# Nanobody substitutions against a Micromonospora acetyltransferase

The target was a predicted GNAT superfamily acetyltransferase from Micromonospora.

Target sequence: MSSEEQALVAEELIDSVERGRFELYRDGELVGWLYYTHLKPNRYALRHTEVESSHQHQGVAGAMVRRVFDEIRAREGTITAICPFVVEFLSRTTTYADLIDARHPGYSDRAAAESAQAKTGG

Starting nanobody, numbered sequentially along the chain: QVQLVESGGGLVQAGGSLRLSCAASGSISNILIMGWYRQAPGKQRELVAAITINGRTDYADSVKGRFTLSRDNAKNTVYLQMNSLKPEDTAVYYCNVFGNGNYWGQGTQVTVSS

Co-folded model of the target and the binder:
Amino acid sequence: MSSEEQALVAEELIDSVERGRFELYRDGELVGWLYYTHLKPNRYALRHTEVESSHQHQGVAGAMVRRVFDEIRAREGTITAICPFVVEFLSRTTTYADLIDARHPGYSDRAAAESAQAKTGG
Amino acid sequence: QVQLVESGGGLVQAGGSLRLSCAASGSISNILIMGWYRQAPGKQRELVAAITINGRTDYADSVKGRFTLSRDNAKNTVYLQMNSLKPEDTAVYYCNVFGNGNYWGQGTQVTVSS
């Protein structure tokens, strides 16, 4: 990503409490969202990640997850990794390991997370 | 690919102490959380104590101030020092390792007599 592109792209994360999701905007356009529920105050079960169809393959999901993690860290909260994308993200780095809720960590393996969602759907 | 070796359980009088240890070996990349759960007869398995690779600890309310969890990252070993033991601490204690898989030990019996 060029320095000029970085300077021109206004990226904003909004916590849509009424929808139960974090929303990522780029230049005022909604490009992705991540649904959550609270297990308790300040405990975020991160359930499902979506990217707007015209913005696929542009790194939206990864950028959003990083911003969501930074926001939850700033709130001194914890996460429960349910969403397969979040599970995979956490499997590749220890940077955010302190955010994982020790009582309810969620899944440690993307395939298990995907299988659990398929069972619920089936 | 991860093997857990638990030790340190046994029978102890109320007010006594025990030290549990759990060593993880095998393909050990990205061990994010190590800790202990316990299960008493007829009850659900519950968290006792856990520690993240970054050193953040979490304790069950019932054991705070009495149990201390520590971690030796060089040895991939976690230790649970259990002091001021009570009969309600009687349970099978399971080592748990989370990260790139979720692994459980076979359990070690802790029995606290009154």
């Amino acid at each position: 990503m060029s320095s000029e592109e970085q300077a021109l792209v206004a990226e904003e994360l909004i916590d849509s409490v009424e929808r139960g999701r974090f929303e990522l905007y780029r230049d005022g356009e909604l490009v992705g969202w991540l649904y959550y529920t609270h297990l308790k105050p300040n405990r975020y079960a991160l359930r499902h990640t979506e990217v707007e169809s015209s913005h696929q393959h542009q790194g939206v999901a990864g950028a959003m997850v990083r911003r969501v993690f930074d926001e939850i860290r700033a709130r001194e909260g914890t996460i429960t990794a349910i969403c397969p994308f979040v599970v995979e993200f956490l499997s590749r780095t220890t940077t955010y390991a302190d955010l994982i809720d020790a009582r309810h960590p969620g899944y440690s393996d993307r395939a298990a997370a995907e299988s659990a969602q398929a069972k619920t759907g089936g | 690919q991860v093997q857990l070796v638990e030790s340190g359980g046994g029978l102890v009088q109320a007010g006594g102490s025990l030290r549990l240890s759990c060593a993880a070996s095998g393909s050990i990349s990205n061990i994010l959380i190590m800790g202990w759960y316990r299960q008493a007869p007829g009850k659900q398995r519950e968290l006792v104590a856990a520690i993240t690779i970054n050193g953040r600890t979490d304790y069950a309310d019932s054991v705070k101030g009495r149990f201390t969890l520590s971690r030796d990252n060089a040895k991939n070993t976690v230790y649970l020092q259990m002091n001021s033991l009570k009969p309600e601490d009687t349970a099978v204690y399971y080592c748990n390792v989370f990260g790139n898989g979720n692994y459980w030990g076979q359990g070690t019996q802790v029995t606290v007599s009154s």

All complexes were modeled, so structures and binding outcomes alike are predictions, not measurements.

## L32F and F98V

The first design, L32F with F98V, ranked far worse than the starting nanobody, which remained the working design. Binder L32 in CDR1 had rested against target A97 and I100, while F98 in CDR3 covered target I100, P105, Y107 and S108. The variant could not be placed reliably. A rigid ring at 32 may have fitted poorly, and valine probably spanned less of the target loop than phenylalanine had.

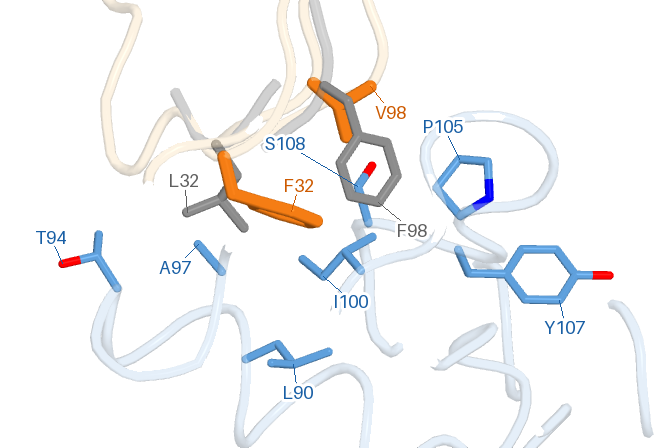
L32F and F98V overlaid on the earlier pose near target A97, I100 and P105, with old side chains gray, new ones orange and target residues blue. The close-ups each come from a single predicted structure, whose polar contacts are dashed; the text goes by what most predictions agree on, which may be fewer bonds.

## N30S and I53L

Predicted affinity fell sharply with N30S and I53L. Binder N30 in CDR1 had hydrogen-bonded to the backbone of target S91, and I53 in CDR2 had leaned on target T94. No dependable binding mode emerged. The shorter serine may have failed to reach that backbone, although the altered branching at 53 could also have mattered.

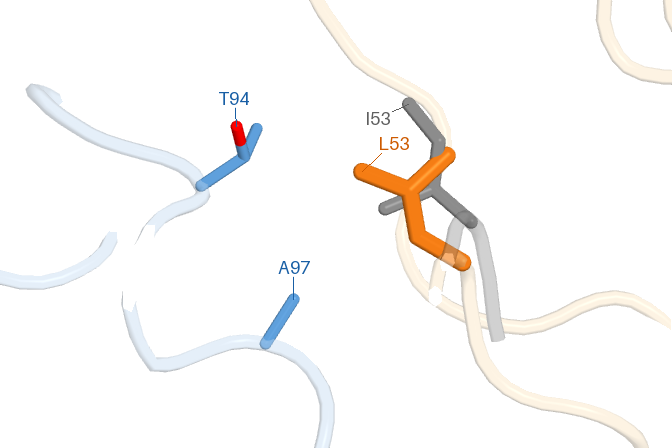
I53L beside target T94 and A97.

## I33L and T52N

Combining I33L with T52N was predicted to be harmful. Binder I33 in CDR1 had sat against target I100, whereas T52 in CDR2 only grazed target A97 and D98. Both substitutions removed a beta-branched side chain, but with the new complex uncertain, the contacts offered no explanation.

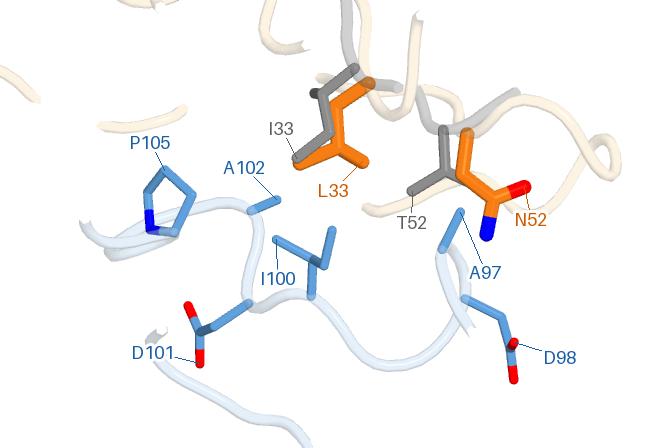
I33L and T52N with target A97, D98, I100 and A102.

## L32Y and N102A

The design carrying L32Y and N102A was far inferior by the score, and its placement was unresolved. Binder N102 in CDR3 had bonded to target S108 through its own main chain, which alanine could in principle still do. That cast some suspicion on the tyrosine, a second aromatic replacement for the leucine beside target A97 and I100.

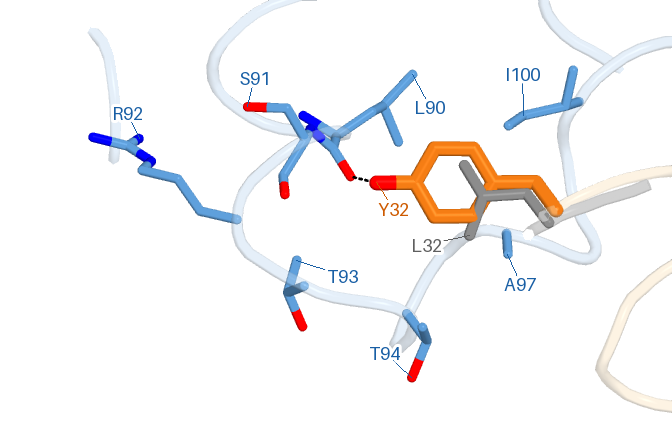
L32Y near target L90, A97 and I100.

## T52G, N54G and F98V

With T52G, N54G and F98V, the nanobody was much less likely to bind, by the model. Binder T52 had made little contact, but N54 had hydrogen-bonded to target D98, and F98 had covered the loop around target P105. The model found no convincing arrangement. Removing a polar side chain, loosening CDR2 with two glycines and shrinking the aromatic contact could each have contributed.

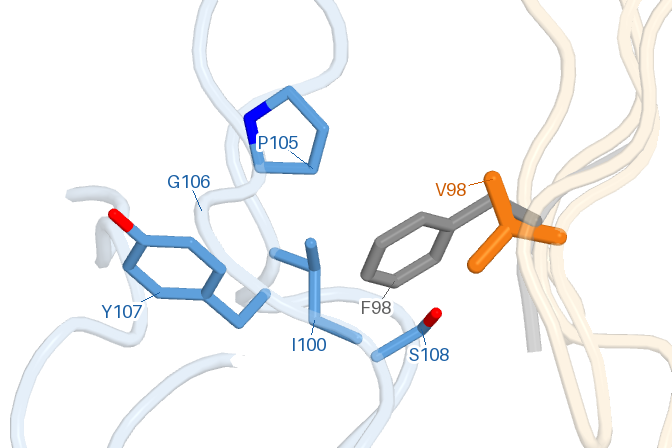
F98V overlaid on the earlier pose beside target I100, P105 and Y107.

## R56N, D58R and Y59F

Three CDR2 substitutions, R56N, D58R and Y59F, together ranked far below the working design. Binder R56 and Y59 had only brushed target D98 and R103, respectively, and D58 lay near the like-charged target D101. Reversing that charge might have relieved repulsion, but target R103 was also nearby and could have repelled an arginine. Without a trustworthy complex, this remained conjecture.

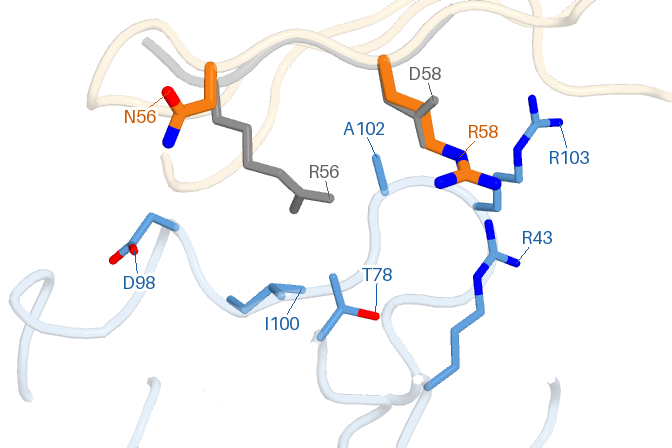
D58R and R56N overlaid on the earlier pose near target D98, A102 and R103.

## A50P and Y59F

Predicted affinity dropped when A50P was paired with Y59F. These CDR2 residues had made only marginal contact, A50 with target A102 and Y59 with target R103, so lost contacts hardly explained the result. The variant's position was uncertain; proline may have disturbed the binder strand leading into the loop.

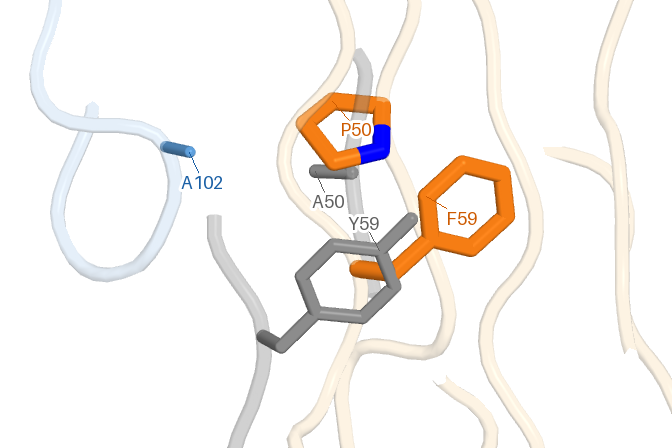
A50P and Y59F, with target A102.

## Y59H and F98Y

Y59H with F98Y was inferior by the score and gave no reliable complex. Histidine altered binder 59's slight contact with target R103. Tyrosine kept the ring at binder 98 but added a hydroxyl, which may have been awkward to bury near target I100 and P105. Neither effect was isolated.

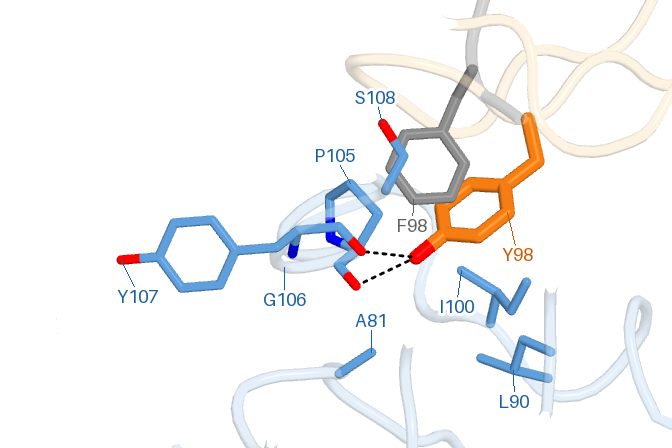
F98Y among target I100, P105, Y107 and S108.

## T52S, Y59L and F98L

The combination of T52S, Y59L and F98L was predicted to be very harmful. Of the three binder residues, only F98 had made extensive contact, along the target loop from I100 to S108. The docking was unresolved, but leucine, though hydrophobic, may have been a poor replacement for a broad, flat ring.

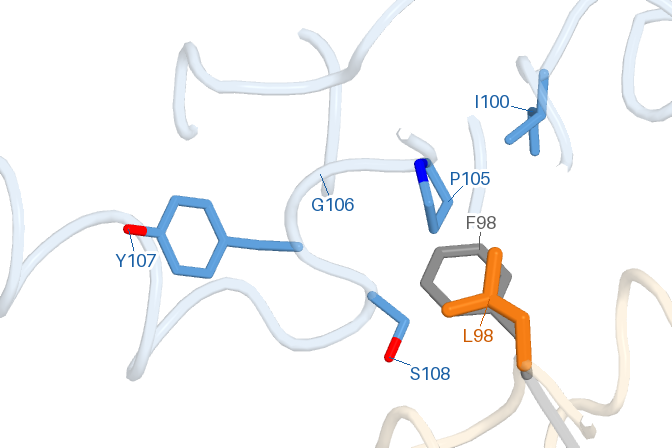
F98L beside target I100, P105 and Y107.

## L32F, I53K and N102T

A design with L32F, I53K and N102T ranked worse, again without a credible placement. It put a ring where binder L32 had met target A97 and I100, and a charge where I53 had met target T94. Either could have disrupted those close contacts. Threonine at 102 at least retained the main-chain atoms that had bonded to target S108.

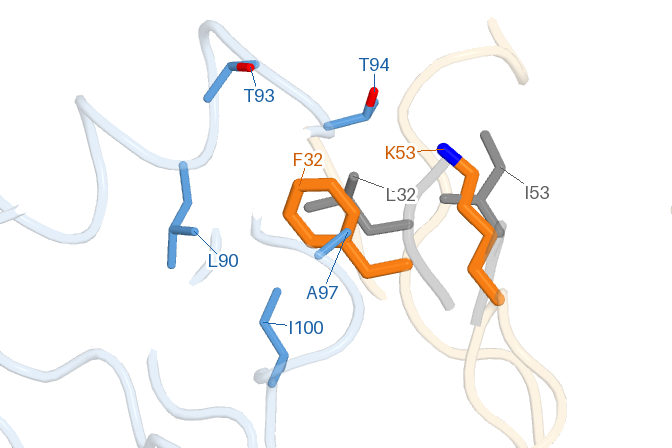
L32F and I53K near target T94, A97 and I100.

## D58E, Y59L and N100I

Binding became much less likely, by the model, with D58E, Y59L and N100I. Glutamate preserved the negative charge that had sat near target D101. Binder Y59 and the CDR3 residue N100 had been peripheral, skimming target R103 and S108. Those sparse contacts did not account for so large a loss, and the new complex was too uncertain to interpret.

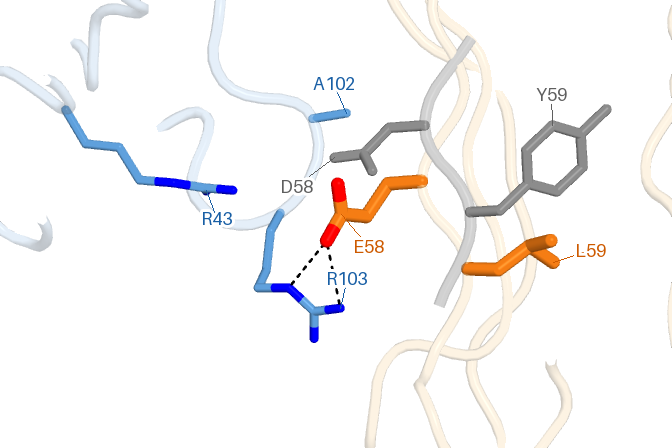
D58E and Y59L near target R43, A102 and R103.

## N30S and T52P

N30S together with T52P proved far inferior by the score. No clear pose was obtained. Serine again put binder 30's hydrogen bond to the target S91 backbone at risk, while proline may have bent CDR2 where T52 had lightly met target A97 and D98. The starting nanobody was still the working design.

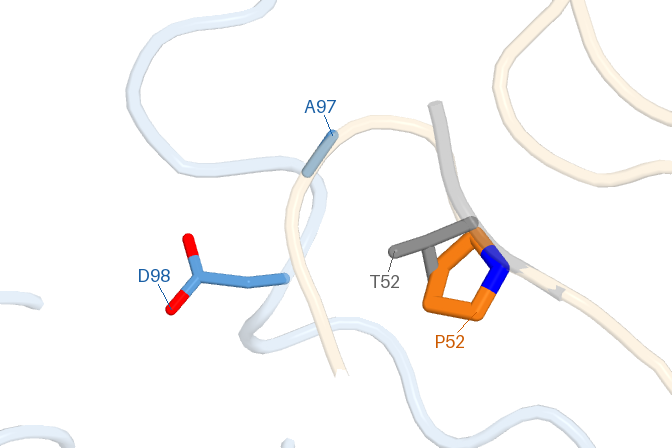
T52P overlaid on the earlier pose beside target A97 and D98.

## L32R and G99A

Predicted affinity rose sharply with L32R and G99A, and this became the working design. Binder R32 kept leucine's contact with target I100, gave up the one with A97 and reached the backbone of target S108 with a hydrogen bond. Arginine plausibly suited the site because its flexible stem could lie along a hydrophobic residue while its tip donated to a carbonyl. If so, the earlier aromatics had the wrong shape or chemistry, rather than simply too much bulk.

In CDR3, A99 remained as marginal to target S108 as glycine had been, though it may have stiffened the loop and could not be denied a share of the gain. Elsewhere, binder N30 settled against target S91, and N54 gained packing and a backbone-directed hydrogen bond at target D98. Binder G101 lost its main-chain bond to target S108.

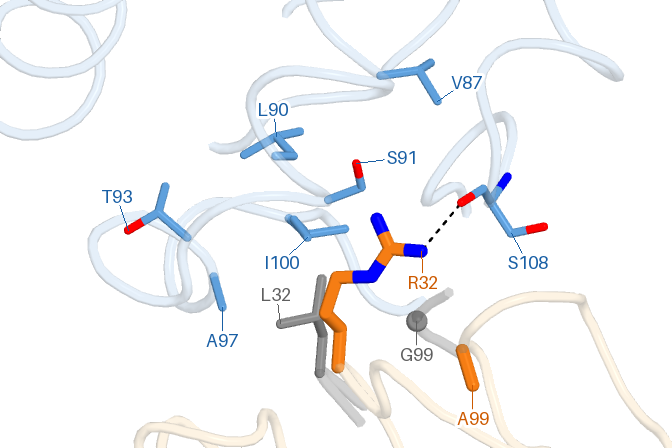
L32R and G99A with target L90, A97, I100 and S108.

## T52N, D58T and G101Y

Adding T52N, D58T and G101Y was predicted to be helpful, and all three were carried forward. In the previous working design, binder D58 had formed a salt bridge with target R103. Threonine traded this for close contact with target A102 and R103, perhaps benefiting from a compact, neutral side chain in a region bearing both charges. Binder N52 only grazed target D98, where threonine had by then nestled against A97 and D98. Binder Y101 lightly met target D109 as well as S108, which glycine had already skimmed.

The surrounding interface also shifted. Binder R32 gained a hydrogen bond to the target L90 backbone and contact with A97, and I53 moved from target T94 to A97. Binder N30 lost its packing against target S91, and framework Y37 lost its bond to the target A102 backbone. No single substitution could be credited.

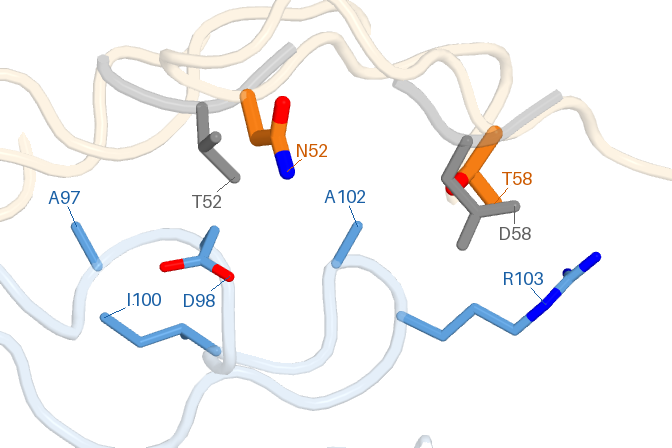
D58T and T52N near target A97, D98, A102 and R103.

## F98P and N100D

The next design, F98P with N100D, ranked far worse and was dropped. Binder F98 had been lying across target I100, P105, G106, Y107 and S108, while N100 sat at the fringe of target S108 and D109. The variant had no dependable pose. Proline probably sacrificed the broad contact and constrained CDR3, and aspartate may have been repelled by target D109.

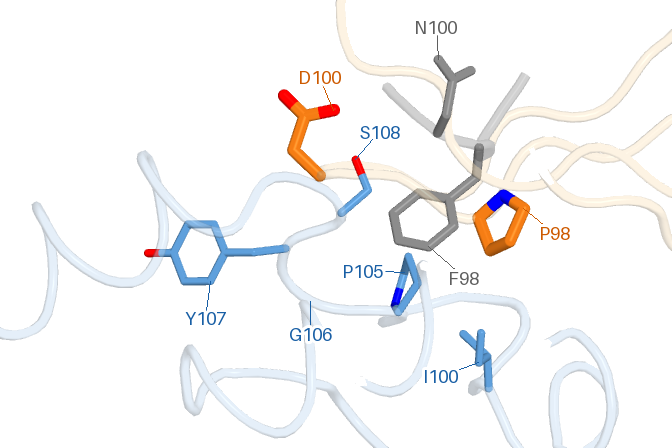
F98P and N100D with target I100, P105, Y107 and S108.

## I33L and I53T

With I33L and I53T, the nanobody was more likely to bind, by the model, and became the new working design. Binder 33 exchanged its contact with target I100 for contacts with A102 and P105, suggesting that leucine's more distant branch point suited that part of the loop. The smaller, more polar T53 retained the contact with target A97. Framework K64 came near target R103, a like-charge approach that was evidently tolerated.

Both I33L and T52N were now present, although that pair had ranked worse in the starting nanobody. Their effects apparently depended on the surrounding sequence.

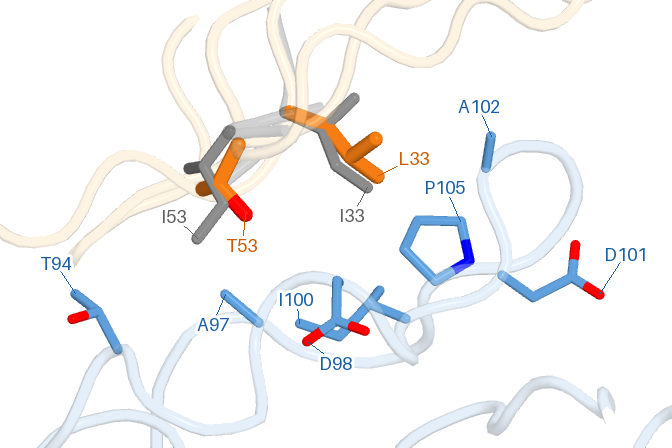
I33L and I53T near target A97, I100, A102 and P105.

## L33P, T53S and Y59F

Predicted affinity fell steeply with L33P, T53S and Y59F, and the variant could not be positioned with confidence. Proline may have distorted CDR1 and undone binder L33's contacts with target A102 and P105. Serine removed a methyl group from binder 53, next to target A97. Binder Y59 had bonded to target R103 through its own backbone, so losing the hydroxyl was a less obvious cause.

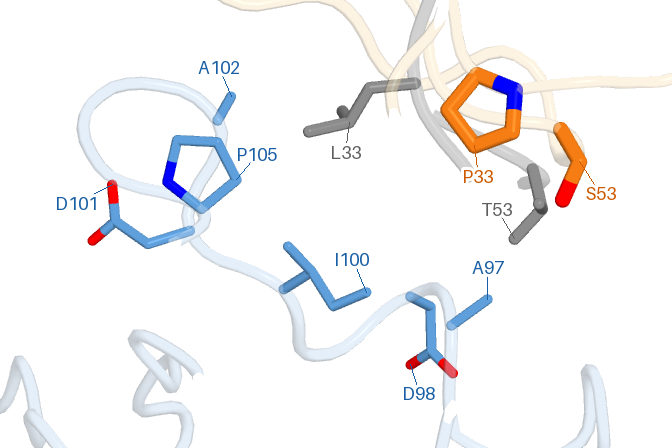
L33P and T53S overlaid on the earlier pose near target A97, A102 and P105.

## The final design and what the target wants

The best design carried L32R, I33L, T52N, I53T, D58T, G99A and G101Y. It ranked far better than the start, and its interface was modeled with confidence.

Final sequence: QVQLVESGGGLVQAGGSLRLSCAASGSISNIRLMGWYRQAPGKQRELVAAINTNGRTTYADSVKGRFTLSRDNAKNTVYLQMNSLKPEDTAVYYCNVFANYNYWGQGTQVTVSS

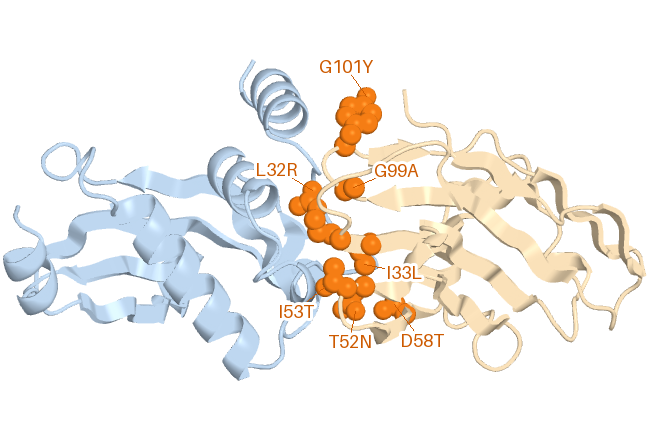
The whole final complex, with the target pale blue, the binder pale orange and side chains that differ from the start as orange spheres.

The predictions favored hydrophobic coverage of the target loop from I100 to S108, supported by hydrogen bonds to exposed backbone. Phenylalanine at binder 98 made the broadest contact, and every design replacing it ranked worse. Position 32 favored a long, flexible donor, with arginine lying against target A97 and I100 and bonding to the S108 backbone. Leucine at 33 supplied aliphatic contact with target A102 and P105.

Along the target's helical segments, the favored arrangement used binder N30 to bond to the L90 and S91 backbone, a compact T53 against A97, and N54 and R56 to engage D98. At target R103, it used a neutral T58, framework L47 and the main chain of Y59, while the main chain of binder N102 bonded to target S108.

The predictions argued against aromatics at binder 32, serine at 30, arginine or glutamate at 58, replacements for F98 or Y59, and prolines in the binding loops. Because every design changed several residues at once, these preferences were best supported in the combinations tested.